# A minibinder on the surface of a Nonomuraea metalloprotease

The surface covered by this 63-residue minibinder had two sides. On one, the Nonomuraea metalloprotease presented strands and loops rich in aromatic and nonpolar side chains; on the other, it presented helices bearing many charged groups. All structures and binding effects described here were computed, and none was measured.

Target sequence: MMIRLLSGVAAAMVAFSGTAAAYPVEGAPELTDNDLYKAAELAGTACPAKKGTSRASTEKYLRALAACLGKAWRQEPVQVEIHYDPGTRKKVHKSWPFPVPGGLYVALADDWVKAKSDAAVFYGMAAAYGEYMQIQAGITKAARSLDHHGDDKELDEQERRYSYQRACLAGAAAKALGRTPRTGAPSLKGNALHWFTQGFKAGGPGGCNTWKAPSSKVS

Starting binder: MIDDRIIRRIKRFLRSLRDFGSLPDFPDVYLEALVKKLTMRFGIDEEDAIEVLEEFIKEVRGE

This is the structural model for those sequences.
């Protein structure tokens, strides 16, 4: 989500002036020193599943992709709860995957079902699984509890650090499943693409500590 | 009662979803998904998530 906010429309976010204040994260070891960053690289995982363009074939692909992601992250199999709502021609729905207890929830819409390319589907699921790992690691709880001192700029930077980390984790998964940055996240721009690429190069969460990055890298 | 700091974070999150096209028909088409996402991301229960969403909708539409 925040990754999408910072890509081509990052200019609509809070702009920092020349010597604008930085908001380093301090006093939050669950964010800056999390054991997730010490975890091994993801396991290289063959993922032969192919996306079709029907509801049934898309749901089958989503479940197969989640299984592949689970193998790459060396996690026990997770449940994938899929809720299909195609919307109408006047109320276009967008698909939205995210973690829930025990696995992933996918609000599935026709933007994914009818897509010929799986790139958006892959990135969405890889990012959702990355957020599942953020939850398991205690990062999500620490992030939502972080003091922002009533300063919306500080708060927004904290949210970007969470979202950029999610993109970075998706990049690690893209490498593990044999994707490239172009085929794993074609819509990412700016710092979101930078963090995705860093995770891809690292092949694991060790490259994804956005909570220690300088503010310029999470703008 | 939800901590005001978390409420402010939730409202900034919802504004970001709306403003950057993640939820083009906000919120009618995603209410159940939004409730689930808020409970998971921000650690609040469903009743509190619904209240925050209703308050946010009033703020957005009342302006």
């Amino acid at each position: 989500m925040m990754i999408r906010l910072l890509s081509g429309v990052a200019a609509a976010m809070v702009a920092f002036s020349g010597t604008a204040a930085a908001y380093p994260v301090e006093g939050a070891p669950e964010l800056t020193d999390n054991d997730l960053y010490k975890a091994a690289e993801l396991a290289g995982t063959a993922c032969p599943a192919k996306k079709g363009t029907s509801r049934a074939s898309t749901e089958k692909y989503l479940r197969a992709l989640a299984a592949c992601l689970g193998k790459a992250w060396r996690q026990e199999p997770v449940q994938v709860e899929i809720h299909y709502d195609p919307g109408t021609r006047k109320k276009v729905h967008k698909s939205w995957p995210f973690p829930v207890p025990g696995g992933l929830y996918v609000a599935l819409a026709d933007d994914w079902v009818k897509a010929k390319s799986d790139a958006a589907v892959f990135y969405g699921m890889a990012a959702a699984y990355g957020e599942y790992m953020q939850i398991q690691a205690g990062i999500t709880k620490a992030a939502r509890s972080l003091d922002h001192h009533g300063d919306d700029k500080e708060l927004d930077e904290q949210e970007r650090r969470y979202s950029y980390q999610r993109a970075c984790l998706a990049g690690a998964a893209a490498k593990a499943l044999g994707r490239t940055p172009r085929t794993g996240a074609p819509s990412l721009k700016g710092n979101a693409l930078h963090w995705f690429t860093q995770g891809f190069k690292a092949g694991g969460p060790g490259g994804c500590n956005t909570w220690k990055a300088p503010s310029s890298k999470v703008s | 009662m939800i901590d005001d700091r978390i409420i402010r974070r939730i409202k900034r999150f919802l504004r970001s979803l709306r403003d950057f096209g993640s939820l083009p028909d906000f919120p009618d088409v995603y209410l159940e998904a939004l409730v689930k996402k808020l409970t998971m991301r921000f650690g609040i229960d469903e009743e509190d998530a619904i209240e925050v969403l209703e308050e946010f909708i009033k703020e957005v539409r009342g302006e």

Every mutation was made in the binder, and the contact partners named belong to the target. Each mutant was built on and compared with the parent, the best design up to that point.

## The nonpolar patch and the acidic helix

M40D replaced a methionine in binder helix 3 that rested against target P99, V100 and P101. The mutation was predicted to be strongly deleterious. No reliable binding arrangement emerged, so new contacts could not be assigned. A short, charged aspartate would probably pay heavily for shedding water beside this nonpolar patch.

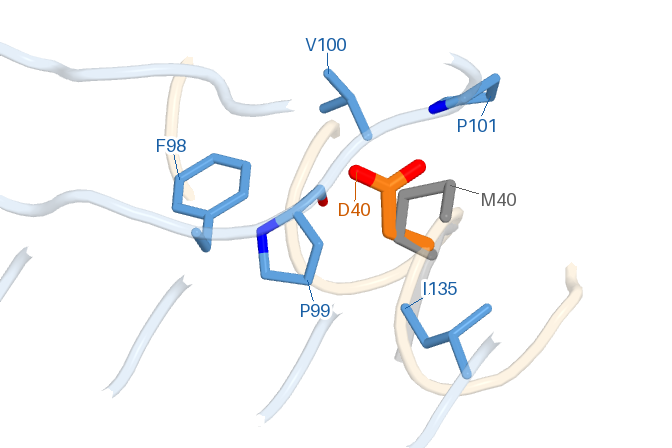
M40D, laid onto the parent's pose near target P99, V100 and P101, with the old side chain gray, the new one orange and target residues blue. The close-ups each come from a single predicted structure, whose polar contacts are dashed; a bond that most other predictions lack is treated as absent in the text.

In R8K+R12H+Y30K, both helix 1 arginines had formed salt bridges with target D152, and R12 also with D156. Binder Y30 had touched H93 and hydrogen-bonded to the K94 backbone. Predicted affinity was essentially unchanged, and the parent stayed. K8 preserved the D152 bridge, H12 hydrogen-bonded to D156, and K30 only grazed H93. The acidic helix apparently accepted other polar partners, and Y30 seemed to contribute little in this pose.

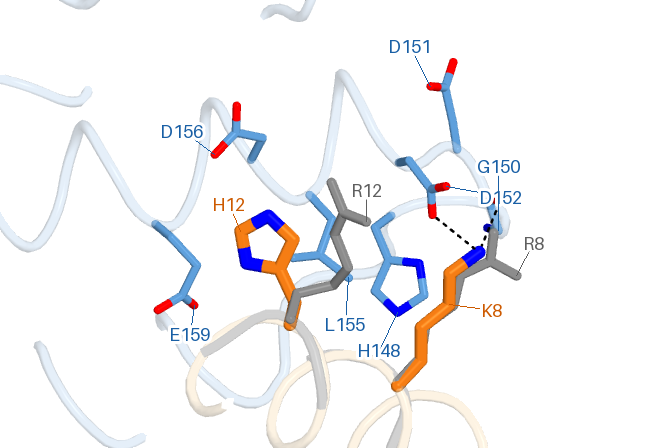
R8K and R12H beside target H148, D152, L155, D156 and E159.

R9K+V29S+R41M altered two arginines that paired with target E159, along with a valine that had no steady partner. Binder R9 had also hydrogen-bonded to Q158 and the backbone of R144 and L146, while R41 had leaned on Y162. This mutant underperformed badly in silico, and its placement on the target was uncertain. Disturbing both partners of E159 was a plausible cause, since lysine offers fewer hydrogen-bond donors than arginine and methionine has no charge, but no mutation was tested alone.

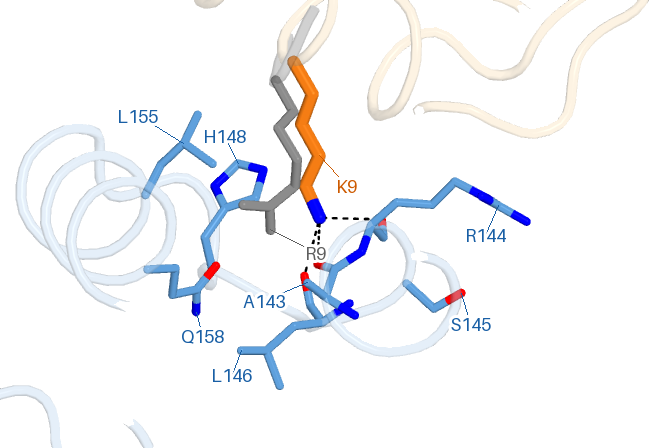
R9K beside target R144, L146, L155 and Q158.

## Helix 2 and the end of helix 3

F20E+M40Q+F42Y changed binder residues that had touched, respectively, target A12, the P99–P101 patch and R144. The combination was predicted to be neutral and was not kept. E20 brushed K94, Y42 hydrogen-bonded to E159, and Q40 still lay against V100 and P101. The contrast with aspartate suggested that position 40 could accommodate a polar group on a longer, uncharged side chain.

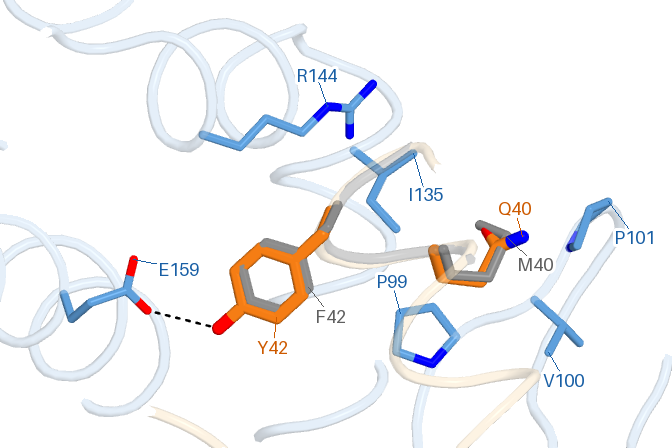
M40Q and F42Y near target P99, V100, P101, R144 and E159.

F20M again removed the phenylalanine that touched target A12, this time alone. The modelled interaction was about as strong as before, leaving the parent in place. M20 made only glancing contact with K94. With both glutamate and methionine tolerated, the A12 contact was probably incidental.

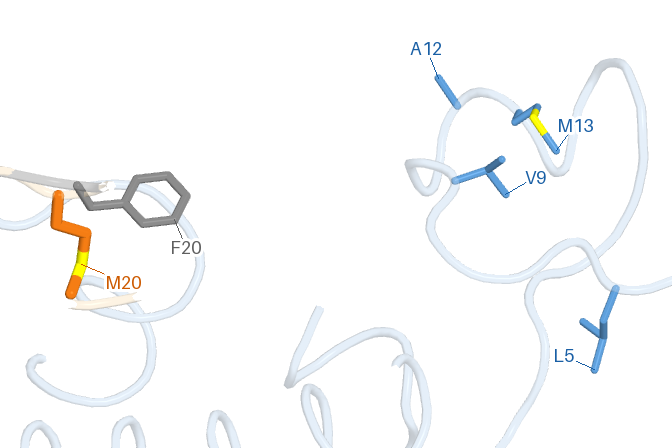
F20M with target L5, V9, A12 and M13.

## Helix 3 and the target's strands

V29E+L34I+K37Y remodelled helix 3. Binder V29 had lacked a steady partner, and L34 had touched target W96. K37 had lain across W96 and F98, forming a salt bridge with E131 but also approaching the positively charged R166. Predicted affinity was higher, and this mutant became the parent.

The binder shifted: E29 met target H83, and I34 reached both W96 and F98. Y37 contacted W96, F98 and P99 and hydrogen-bonded to E131. Tyrosine plausibly suited this mixed site by covering nonpolar surface and satisfying the carboxylate without bringing a positive charge near R166, although the gain belonged to the three mutations together.

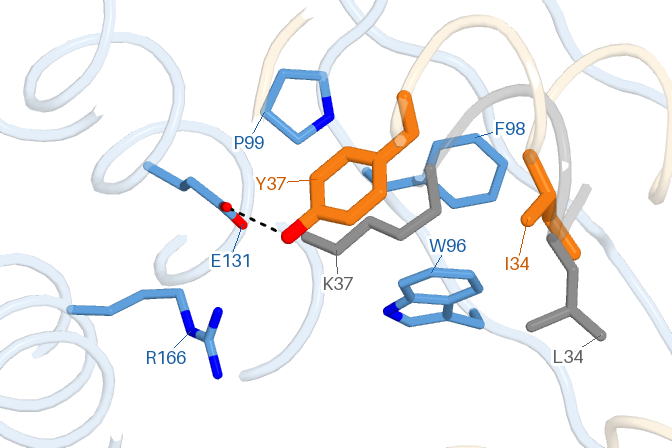
K37Y and L34I among target W96, F98, P99, E131 and R166.

Y37V exchanged that tyrosine, with its aromatic contacts and bond to target E131, for a small branched residue. The modelled interaction became much weaker. V37 still touched W96 and F98 but reached neither P99 nor E131, and binder I34 lost contact with F98. Valine probably lacked both the reach and the polar group to serve this site.

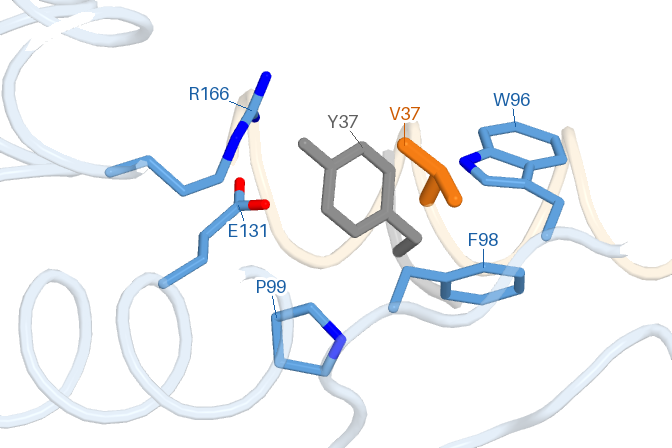
Y37V with target W96, F98, P99, E131 and R166.

Y30H changed a tyrosine that, in the shifted pose, touched target H83, D85, H93 and A107 and hydrogen-bonded to the backbone of H83 and L108. The mutant outperformed its parent in silico and replaced it. H30 nestled against H83, Y105 and A107 and hydrogen-bonded to Y105. Elsewhere, binder R18 and D19 engaged target K94 and binder R12 regained a bridge to D152, while binder R5 largely let go. The smaller ring may have fitted more closely against the strands, helping the neighbouring loop settle.

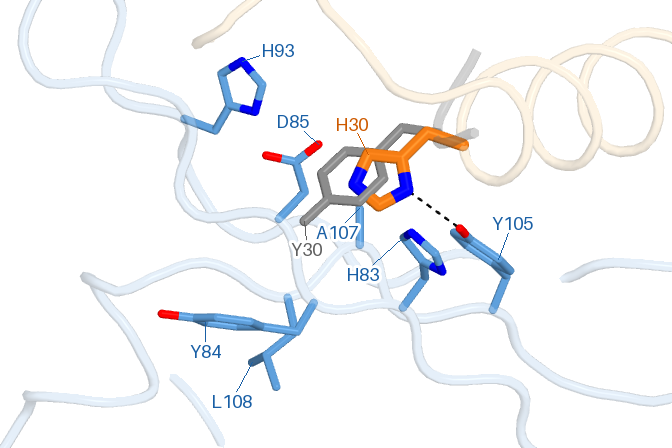
Y30H near target H83, D85, H93, Y105, A107 and L108.

H30D put a carboxylate in place of the ring that contacted target H83, Y105 and A107. It was predicted to be harmful and was discarded. D30 scarcely reached H93, and the pose moved, restoring contacts at binder R5 but separating binder L17 from W96, and R18 and D19 from K94. Aspartate evidently could not reproduce the ring's fit against the strands.

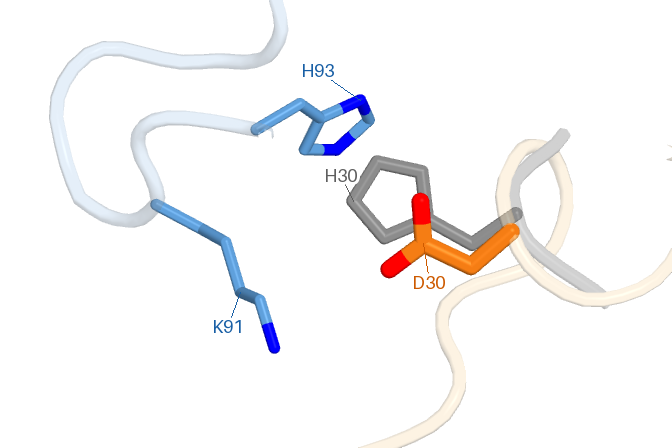
H30D near target K91 and H93, with the old binder laid onto the new pose.

## The loops and their flanking helices

D25Y replaced a helix 2 aspartate that formed a salt bridge with target K91. The change was predicted to be harmless, though no improvement, and the parent stood. Y25 lay against K91 instead, and binder G21 lost its backbone hydrogen bond to that lysine. Contact with the ring may have compensated, or the bridge may have been worth little.

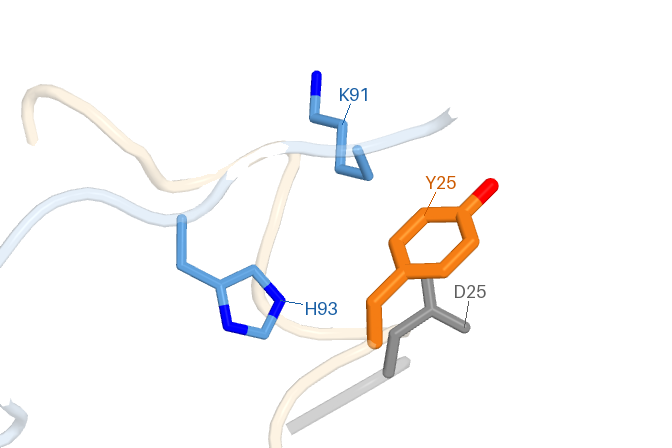
D25Y beside target K91 and H93.

R5P+H30D+I34F altered an arginine that only skimmed target H148, the histidine beside Y105, and the isoleucine spanning W96 and F98. Predicted affinity was lower. In a shifted pose, P5 made a backbone hydrogen bond with H148, D30 had no steady partner, and F34 touched W96 alone. Because H30D was unfavorable by itself, it could have accounted for the decline, leaving the other mutations unresolved.

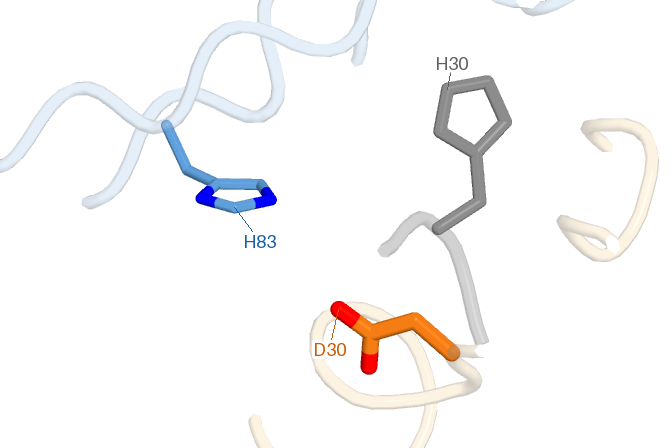
H30D near target H83, with the old binder laid onto the new pose.

In R18Y+P27H+Y37N, binder R18 had touched target K94 and paired with D111, P27 had rested on H83 and D85, and Y37 had linked F98 and P99 with E131. The mutant underperformed by a wide margin in silico. Y18 found no lasting partner, and H27 retained only D85. N37 touched F98 and hydrogen-bonded to the P99 backbone but missed E131. Binder R9 also lost its bridge to E159. With losses so dispersed, no single mutation could be blamed.

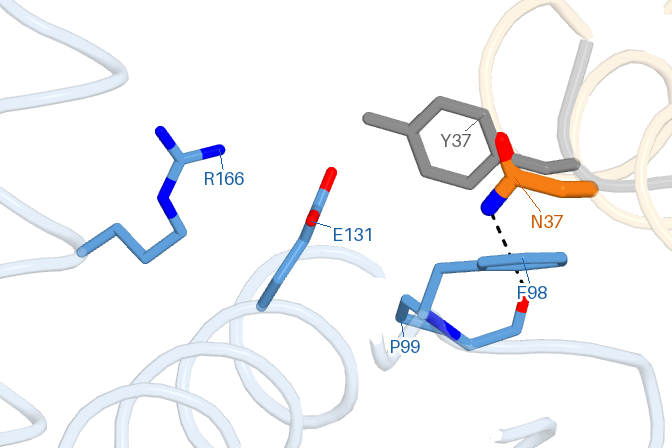
Y37N with target F98, P99, E131 and R166.

R8K+R12K+I34A replaced the arginines paired with target D152 and D156 and the isoleucine against W96 and F98. The modelled interaction grew weaker. K8 kept the D152 bridge and K12 kept only the one to D156, while A34 hardly reached either aromatic ring. Since substitutions at positions 8 and 12 had been tolerated earlier, lost nonpolar bulk at 34 was the likelier cause, though it was not isolated.

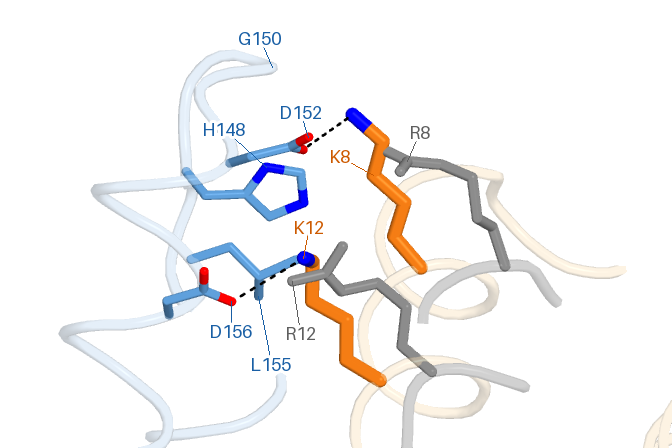
R12K and R8K beside target H148, D152, L155 and D156.

R5K+R8S+Y37T changed binder residues that had, respectively, grazed target H148, paired with D152, and contacted F98, P99 and E131. The set was predicted to be roughly neutral and was not adopted. K5 formed a salt bridge with D147, and S8 just brushed L155. T37 touched F98 and hydrogen-bonded to the P99 backbone, while binder R9 traded its E159 bridge for hydrogen bonds to L146 and Q158.

Tyrosine at 37 was therefore not indispensable. Threonine's hydrogen bond might distinguish it from valine, but asparagine had made the same bond with different accompanying mutations, so the contacts did not fully explain this result.

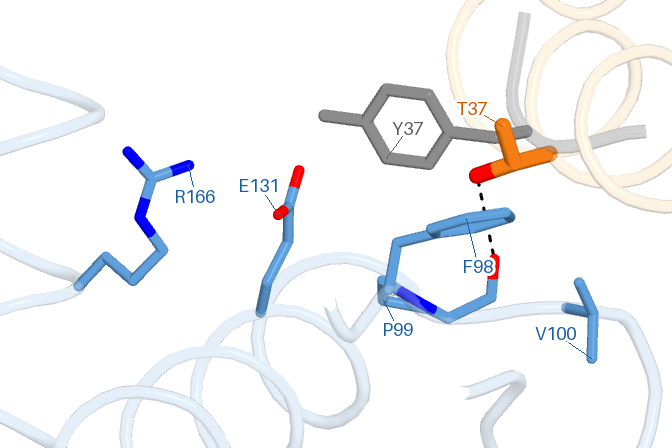
Y37T near target F98, P99, V100, E131 and R166.

D19K+S22D+H30D replaced an aspartate hydrogen-bonded to the target K94 backbone, a serine at the fringe of the K91–H93 loop, and the histidine against Y105. The combination was predicted to be deleterious. D22 gained a salt bridge with K94, but K19 had no steady contact and D30 sat near the like-charged D85. The pose shifted, as in every mutant carrying H30D, suggesting that the new bridge could not make up for the lost ring.

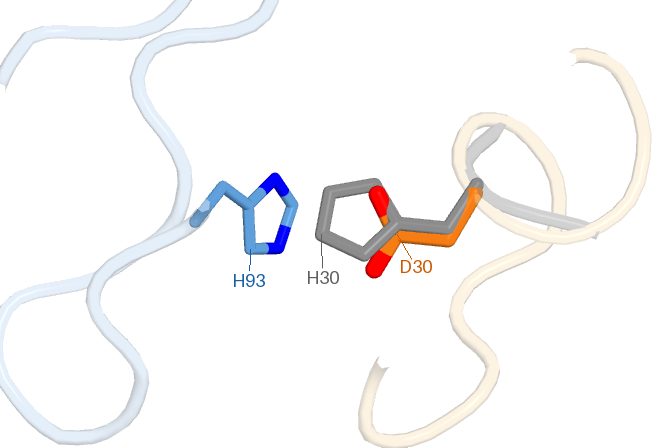
H30D near target H93, with the old binder laid onto the new pose.

## What the target wants from a binder

The best design was V29E+Y30H+L34I+K37Y, which outperformed the starting binder in silico and had a confidently predicted interface.

Final binder: MIDDRIIRRIKRFLRSLRDFGSLPDFPDEHLEAIVKYLTMRFGIDEEDAIEVLEEFIKEVRGE

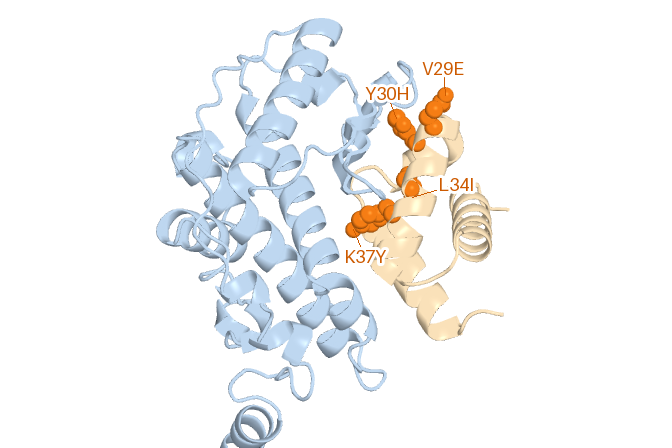
The final complex, with the target pale blue, the binder pale orange and side chains that differ from the start as orange spheres.

The predictions favored a helix 3 fitted closely to the target's strands and nonpolar loop. At binder position 30, histidine against target H83, Y105 and A107 gave the only gain traced to a single mutation. Position 34 appeared to need a medium-sized aliphatic residue against W96 and F98. Position 37 was well served by tyrosine reaching E131, although threonine passed in one combination. Position 40 suited a long, uncharged side chain over P99–P101.

On the charged side, the predictions favored keeping binder R9 and R41 near target E159, on the evidence of a combined mutant. Binder positions 5, 8, 12, 20, 25 and 42 appeared more permissive. The clearest choices to avoid were aspartate at 30 or 40 and valine at 37, with alanine at 34 also suspect.